Interviewer: What is the target, and where does the binder sit?

Designer: The target is ATP synthase subunit B from Bacillota, possibly just one domain of it. An 88-residue minibinder lays two helices across a site made of helical surfaces and a loop near the target's N-terminus. Every structure and outcome here is a prediction, with no measured affinity behind it.

Interviewer: The target sequence is: MMDFIKKGLAFGLGLAVTSKEQAEKFVNELVKKGELSQEESKDMINQLIQRGEEEKKEIKRIMREQLKQMMDELNLATKDDINRLEQRIQNLEKRDE

The starting binder is: DSEAEKIVRRLRRIFRQIFRIIARRLMKMFKEDGGDEDDKEILALFAESQQRFLADIQEEFLEEVVKKLRRIDRNRSRRRKRRRKKDR

Modelled complex:
């Protein structure tokens, strides 16, 4: 179990936590099992929190790229709708003249 | 609203794909390390933490998306209002 956690932290895979409370739960269980010393516990908590911040930024970056692509698709459809509406308005103004 | 719903639904689908990729990687690392059933409690805490982490990111990001879409709709309304009717 300890090697799994260390590998995850080293490779930046999926050991992120949302809060200090969750990081403390992980670390306290490791200390109870003798797999982590009390002196190592504070540094491990900080690493888990820092990893969570980095992973959050990367996931948000990916999601913003996907959002940009979707907005580009919608902008093309919206342009067509706007063009059709402007054509209809011009036709109505012609009739009133 | 239909277009906003399409964007949100597609973003939720992408979040689900990210969740699956992370879960598969974690399970692969657990199996390669020779994970022990005696460590079930730690694995459950880890799985719970990852689910909460990803859900919080998804919720936070989708709130930003809804706010951005509302701002775009307001800007389109303002531009339509400022547009002049002109004979050409």
């Amino acid at each position: 179990m300890m090697d799994f956690i260390k590998k995850g932290l080293a490779f930046g895979l999926g050991l992120a936590v949302t809060s200090k409370e969750q990081a403390e739960k992980f670390v306290n269980e490791l200390v109870k099992k003798g797999e982590l010393s009390q002196e190592e516990s504070k540094d491990m908590i900080n690493q888990l929190i820092q990893r969570g911040e980095e992973e959050k930024k990367e996931i948000k970056r990916i999601m913003r790229e996907q959002l940009k692509q979707m907005m580009d698709e919608l902008n093309l459809a919206t342009k067509d709708d706007i063009n059709r509406l402007e054509q209809r308005i011009q036709n109505l103004e012609k009739r009133d003249e | 609203d239909s277009e906003a719903e399409k964007i949100v639904r597609r973003l939720r689908r992408i979040f689900r794909q990210i969740f699956r990729i992370i879960a598969r990687r974690l399970m692969k690392m657990f199996k390669e390390d020779g994970g022990d059933e005696d460590d079930k409690e730690i694995l459950a805490l880890f799985a719970e933490s990852q689910q909460r982490f990803l859900a919080d990111i998804q919720e936070e990001f989708l709130e930003e998306v809804v706010k951005k879409l509302r701002r775009i709709d307001r800007n389109r309304s303002r531009r339509r209002k400022r547009r002049r009717k002109k004979d050409r």

What does the first trial, Met29→Leu + Phe46→Met, do?

Designer: It is predicted to impair binding. In the starting binder, Met29 touches target Phe4, Lys7 and Gly8, while Phe46 nestles among target Phe4, Gly14, Leu15 and Phe26. The variant has no reliable pose, and neither mutation can be blamed alone. The start remains the incumbent, the best design so far, on which each trial builds.

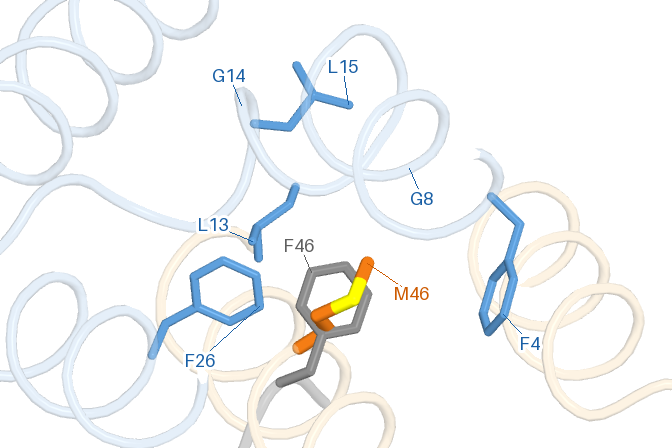
Binder Phe46→Met near target Phe4, Leu15 and Phe26, with the old side chain gray, the new one orange and target residues blue. Dashes in these pictures mark polar contacts in a single prediction; the discussion ignores those that don't recur across predictions.

Interviewer: What about Asp39→Ile + Gln50→Val + Arg83→Ser?

Designer: That scores below the incumbent. Binder Asp39 forms a salt bridge with target Lys33, and binder Gln50 hydrogen-bonds to the backbone of target Gly14; binder Arg83 has no lasting contact. The new placement is uncertain, but isoleucine and valine side chains cannot make those polar interactions, which may explain the loss.

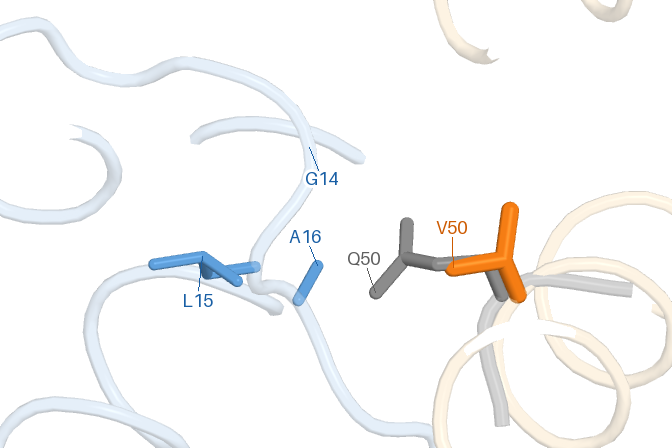
Binder Gln50→Val, overlaid on the earlier pose, beside target Gly14, Leu15 and Ala16.

Interviewer: And Ile42→Lys + Glu64→Gln?

Designer: The pair is expected to hurt. Binder Ile42 rests against target Met1, Glu29 and Lys33, and binder Glu64 pairs with target Arg64. Lysine could bring a positive charge close to Lys33, and glutamine gives up the charge that attracts Arg64. Without a dependable pose, both explanations are inferences.

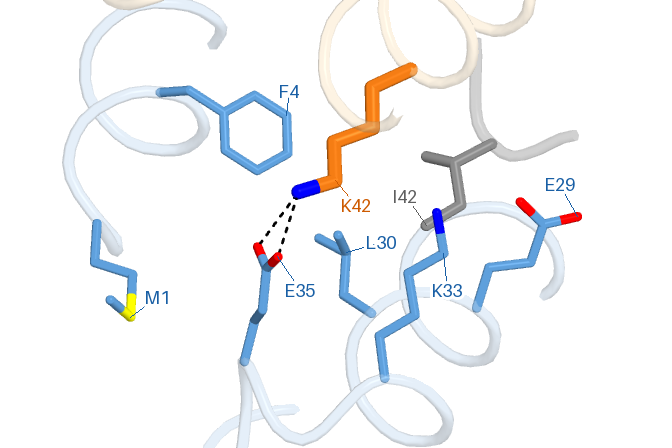
Binder Ile42→Lys among target Met1, Glu29 and Lys33.

Interviewer: How does Phe15→Arg + Leu45→Ile fare?

Designer: It is predicted to destabilize the complex. Binder Phe15 lies against target Met63, and binder Leu45 against target Phe26 and Glu29. The variant's contacts are unresolved, though arginine would put charge on a greasy patch, and isoleucine branches closer to the backbone than leucine, possibly changing the fit.

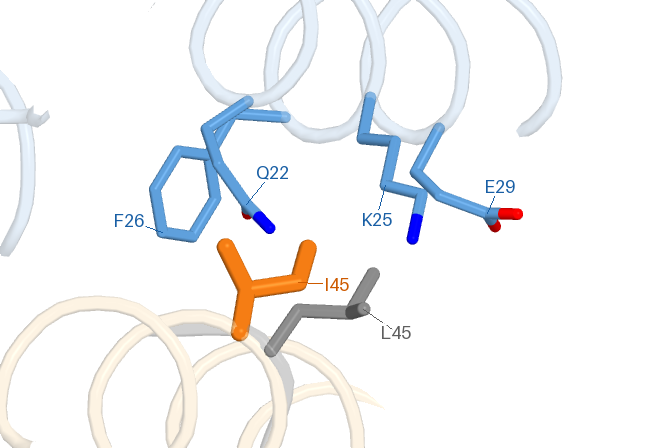
Binder Leu45→Ile, superimposed on the earlier pose, near target Phe26 and Glu29.

Interviewer: What happens with Phe30→Ser + Leu45→Val + Glu64→Lys?

Designer: This trial scores below the incumbent. Binder Phe30 covers target Met1 and Phe4, and shrinking it along with Leu45 probably removes hydrophobic packing. Lysine at binder position 64 would also face target Arg64 with a like charge. No trustworthy pose emerges to check either idea.

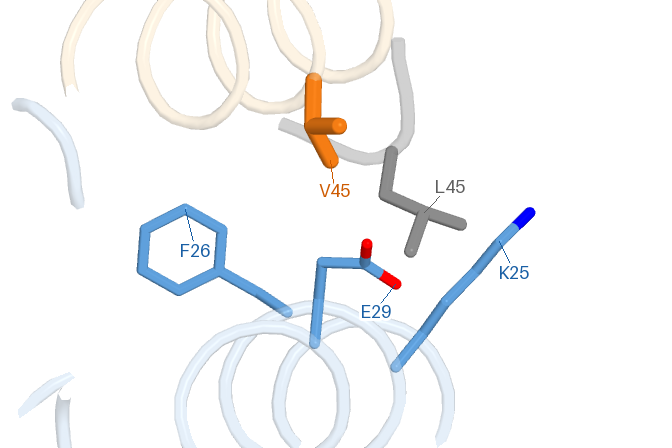
Binder Leu45→Val beside target Lys25, Phe26 and Glu29.

Interviewer: And Asp38→Arg + Asp39→Gln + Phe53→Gly?

Designer: Together they are predicted to impair binding. Binder Asp38 only grazes target Lys33, the salt-bridge partner of binder Asp39. Binder Phe53 spans target loop residues Ala16 and Thr18 and helical residues Gly52, Glu55 and Lys56. Glycine removes that ring and tends to loosen helices, a plausible cost, although the variant cannot be placed reliably.

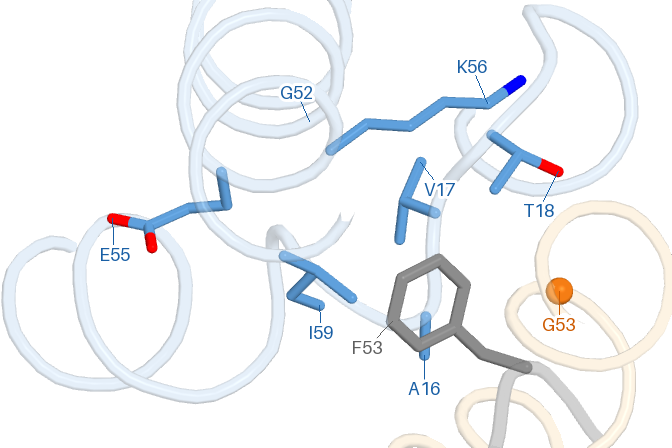
Binder Phe53→Gly amid target Ala16, Thr18, Gly52, Glu55 and Lys56.

Interviewer: What comes of Leu26→Thr + Met29→Val + Phe53→Tyr?

Designer: That combination is expected to hurt. Binder Leu26 touches target Gly14, and binder Met29 reaches the target's first helix. Shorter, beta-branched replacements may lose that reach, while tyrosine adds a hydroxyl where Phe53 fits between loop and helix. The resulting geometry is unclear.

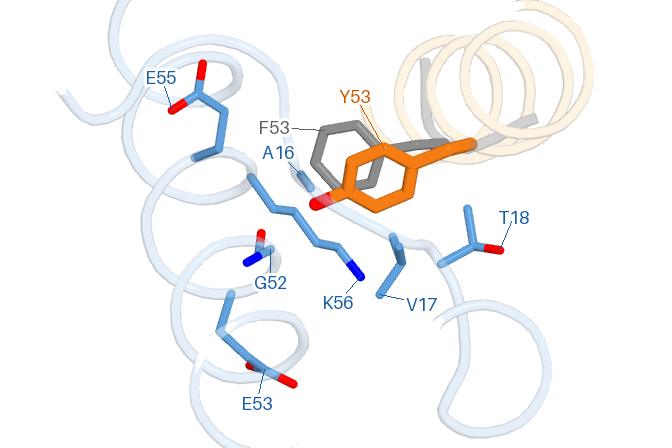
Binder Phe53→Tyr, laid onto the earlier pose, near target Ala16, Thr18, Gly52 and Lys56.

Interviewer: How about Ile22→Tyr + Met29→Leu?

Designer: It scores far above the starting design and becomes the incumbent. Binder Ile22 hardly reaches target Gly14, whereas Tyr22 hydrogen-bonds to target Glu55. Binder Leu29 keeps target Phe4 and Lys7 and trades Gly8 for Phe11 and Leu13. Elsewhere, binder Glu41 gains a salt bridge to target Lys33, and binder Leu26 leaves target Gly14. The new hydrogen bond and greasier contacts may both contribute. Leu29 also appears in the first trial, so its effect cannot be separated from its partner's.

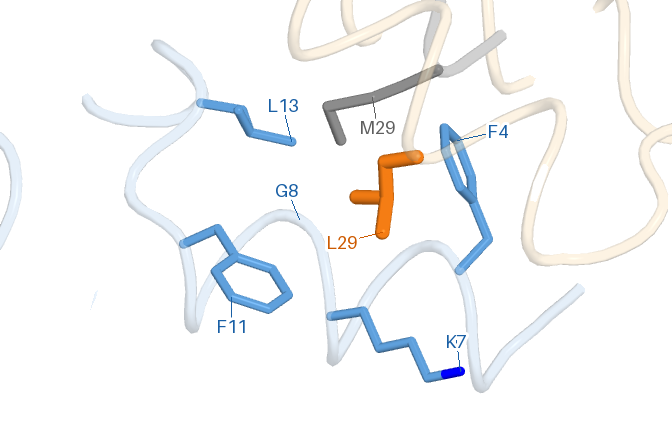
Binder Met29→Leu against target Phe4, Lys7, Phe11 and Leu13.

Interviewer: What does Glu3→Asp + Leu11→Phe + Leu26→Ile do?

Designer: It is predicted to impair binding severely. In the incumbent, Glu3 skims target Leu74 and Leu76, Leu11 sits against target Met63 and Met70, and Leu26 now meets target Phe4. A rigid ring might crowd those methionines, but with no credible pose the cause stays open.

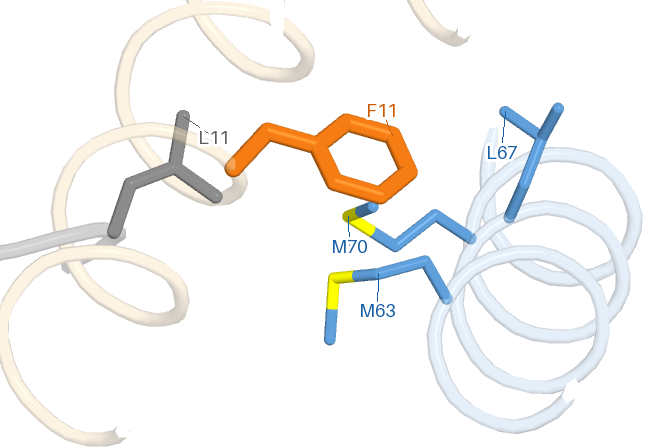
Binder Leu11→Phe beside target Met63, Leu67 and Met70.

Interviewer: And Phe46→Met + Ser49→Asn + Val65→Ala?

Designer: These are predicted to improve binding greatly, and all three carry forward. Binder Met46 retains target Phe4, Leu15 and Phe26, exchanging Ile5 for Gly14. Binder Asn49 stays against Phe26, as serine does, and adds a hydrogen bond to the Gly14 backbone, which binder Gln50 also regains. Binder Ala65 keeps little of valine's contact with target Leu67, while binder Phe61 picks that residue up. Flexible methionine may let the two amides settle against the loop, though no mutation is isolated.

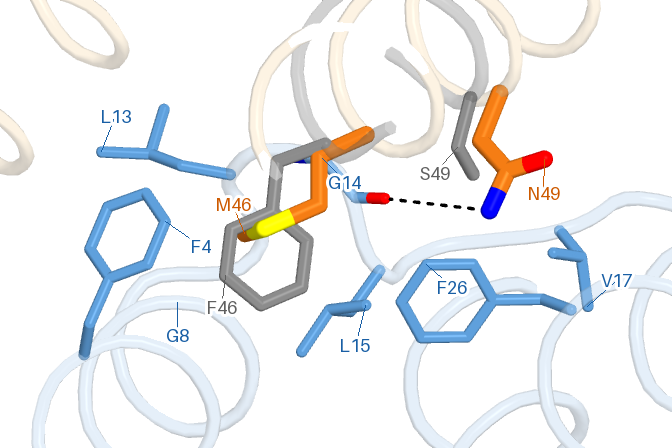
Binder Phe46→Met + Ser49→Asn near target Phe4, Gly14, Leu15 and Phe26.

Interviewer: Where does Phe30→Tyr + Phe53→Tyr + Glu64→Val land?

Designer: It scores far below the new incumbent. Binder Phe30 touches target Phe4, binder Phe53 still spans loop and helix, and binder Glu64 pairs with target Lys60 and Arg64. The variant's pose is uncertain, but valine cannot keep those salt bridges, and the added hydroxyls may be costly to bury.

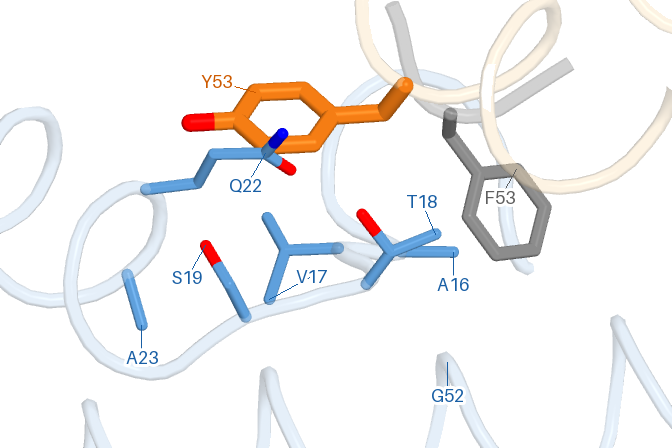
Binder Phe53→Tyr, overlaid on the earlier pose, near target Ala16, Val17, Thr18 and Gly52.

Interviewer: What about Glu32→Ala + Lys68→Gln?

Designer: Predicted binding is essentially unchanged, so the incumbent stays. Binder position 32 has no persistent target contact with either side chain. Binder Gln68 loses lysine's contact with target Met71, while binder Asn49 gains packing against target Gly14. The Met71 contact seems dispensable, or its loss is offset.

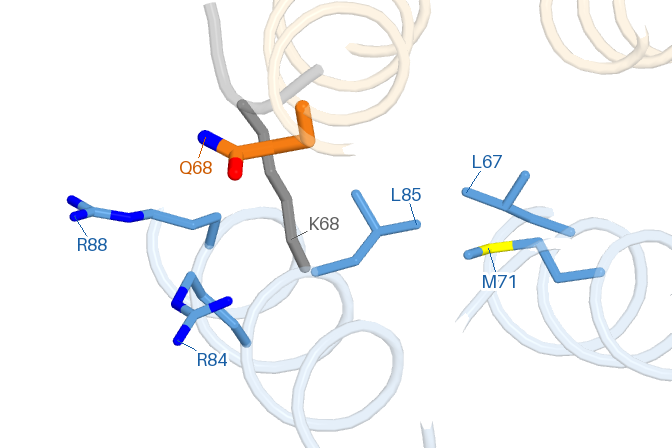
Binder Lys68→Gln near target Leu67 and Met71.

Interviewer: How does Asp38→Arg + Phe61→Leu + Lys68→Gln fare?

Designer: It is expected to hurt. Binder Phe61 contacts target Met63, Arg64 and Leu67, whereas leucine reaches Lys60 and Met63. Binder Arg38 loses aspartate's faint touch on target Met1, and binder Gln68 merely brushes target Leu67 and Met71. Despite added packing near the target's N-terminus, the binder loses Asn49's hydrogen bond and Glu64's bridge to Lys60. Since Gln68 is tolerated in the previous trial, the missing ring is a reasonable suspect.

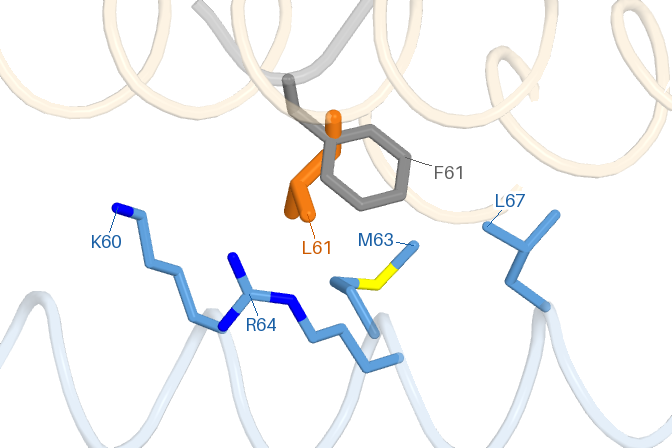
Binder Phe61→Leu beside target Lys60, Met63, Arg64 and Leu67.

Interviewer: And Arg25→Asp + Asp38→Arg + Phe61→Leu?

Designer: This set is predicted to destabilize the complex markedly. Binder Asp25 keeps arginine's contact with target Leu13, and binder Arg38 forms a salt bridge with target Glu35. Binder Leu61 again misses target Leu67, and target Lys60 loses its packing with binder Glu60 and its bridge to binder Glu64. The contacts do not readily explain why this drop is larger.

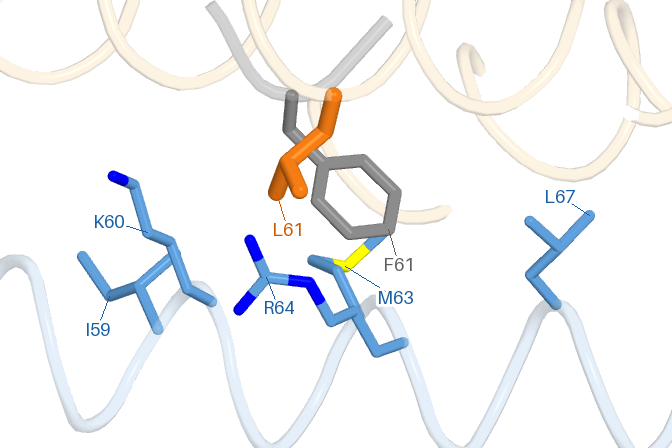
Binder Phe61→Leu among target Ile59, Lys60, Met63, Arg64 and Leu67.

Interviewer: What happens with Asp39→Met + Phe61→Leu?

Designer: It scores far below the incumbent. Binder Asp39 lies against target Met1, and methionine removes its charge, while leucine again replaces the ring that reaches target Leu67. No dependable pose results. Every variant with Leu61 loses ground, which suggests phenylalanine matters, although that mutation never appears alone.

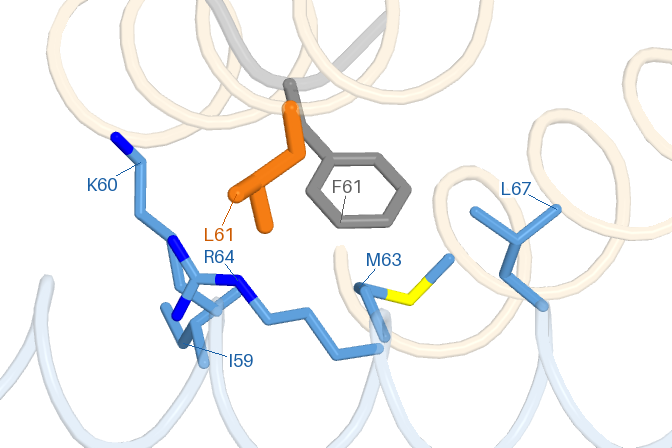
Binder Phe61→Leu, superimposed on the earlier pose, near target Met63, Arg64 and Leu67.

Interviewer: What about Ile18→Tyr + Asp39→Phe?

Designer: The pair is expected to hurt badly. Binder Ile18 makes only glancing contact with target Met63, and binder Asp39 sits by target Met1. Bulky rings may not fit these margins of the interface, but the variant's placement is too uncertain to tell.

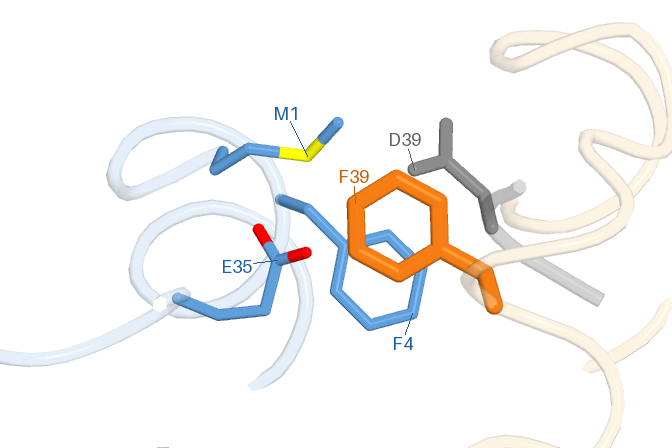
Binder Asp39→Phe near target Met1, Phe4 and Glu35.

Interviewer: Which design is best overall?

Designer: The one carrying Ile22→Tyr + Met29→Leu + Phe46→Met + Ser49→Asn + Val65→Ala, which scores far above the start and has a confidently predicted interface. Its sequence is: DSEAEKIVRRLRRIFRQIFRIYARRLMKLFKEDGGDEDDKEILALMAENQQRFLADIQEEFLEEAVKKLRRIDRNRSRRRKRRRKKDR

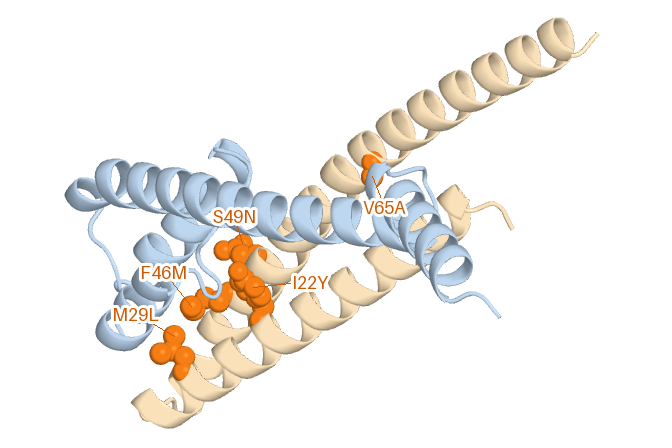
The whole final complex, with the target pale blue, the binder pale orange and side chains that differ from the start as orange spheres.

Interviewer: So what does this target want from a binder?

Designer: The predictions favor extended hydrophobic packing with well-placed polar anchors. Binder Ile7, Leu11, Ile14, Phe15 and Phe61 cover the target stripe of Met63, Leu67 and Met70. Binder Leu29, Phe30 and Met46 gather around target Phe4, binder Ile42 and Leu45 meet target Met1 and Phe26 respectively, and binder Phe53 fits between loop and helix.

For anchors, they favor amides at binder positions 49 and 50 for the backbone of target Gly14, tyrosine at 22 for target Glu55, and acids at 60 and 64 for target Lys56, Lys60 and Arg64.

They disfavor variants that replace binder Phe30, Phe53 or Phe61, remove the acid at 39 or 64, put beta-branched residues at 26 or 45, or introduce charge at 15 or 42. Because the mutations all come in groups, these are predicted preferences for combinations, and each single position is less certain.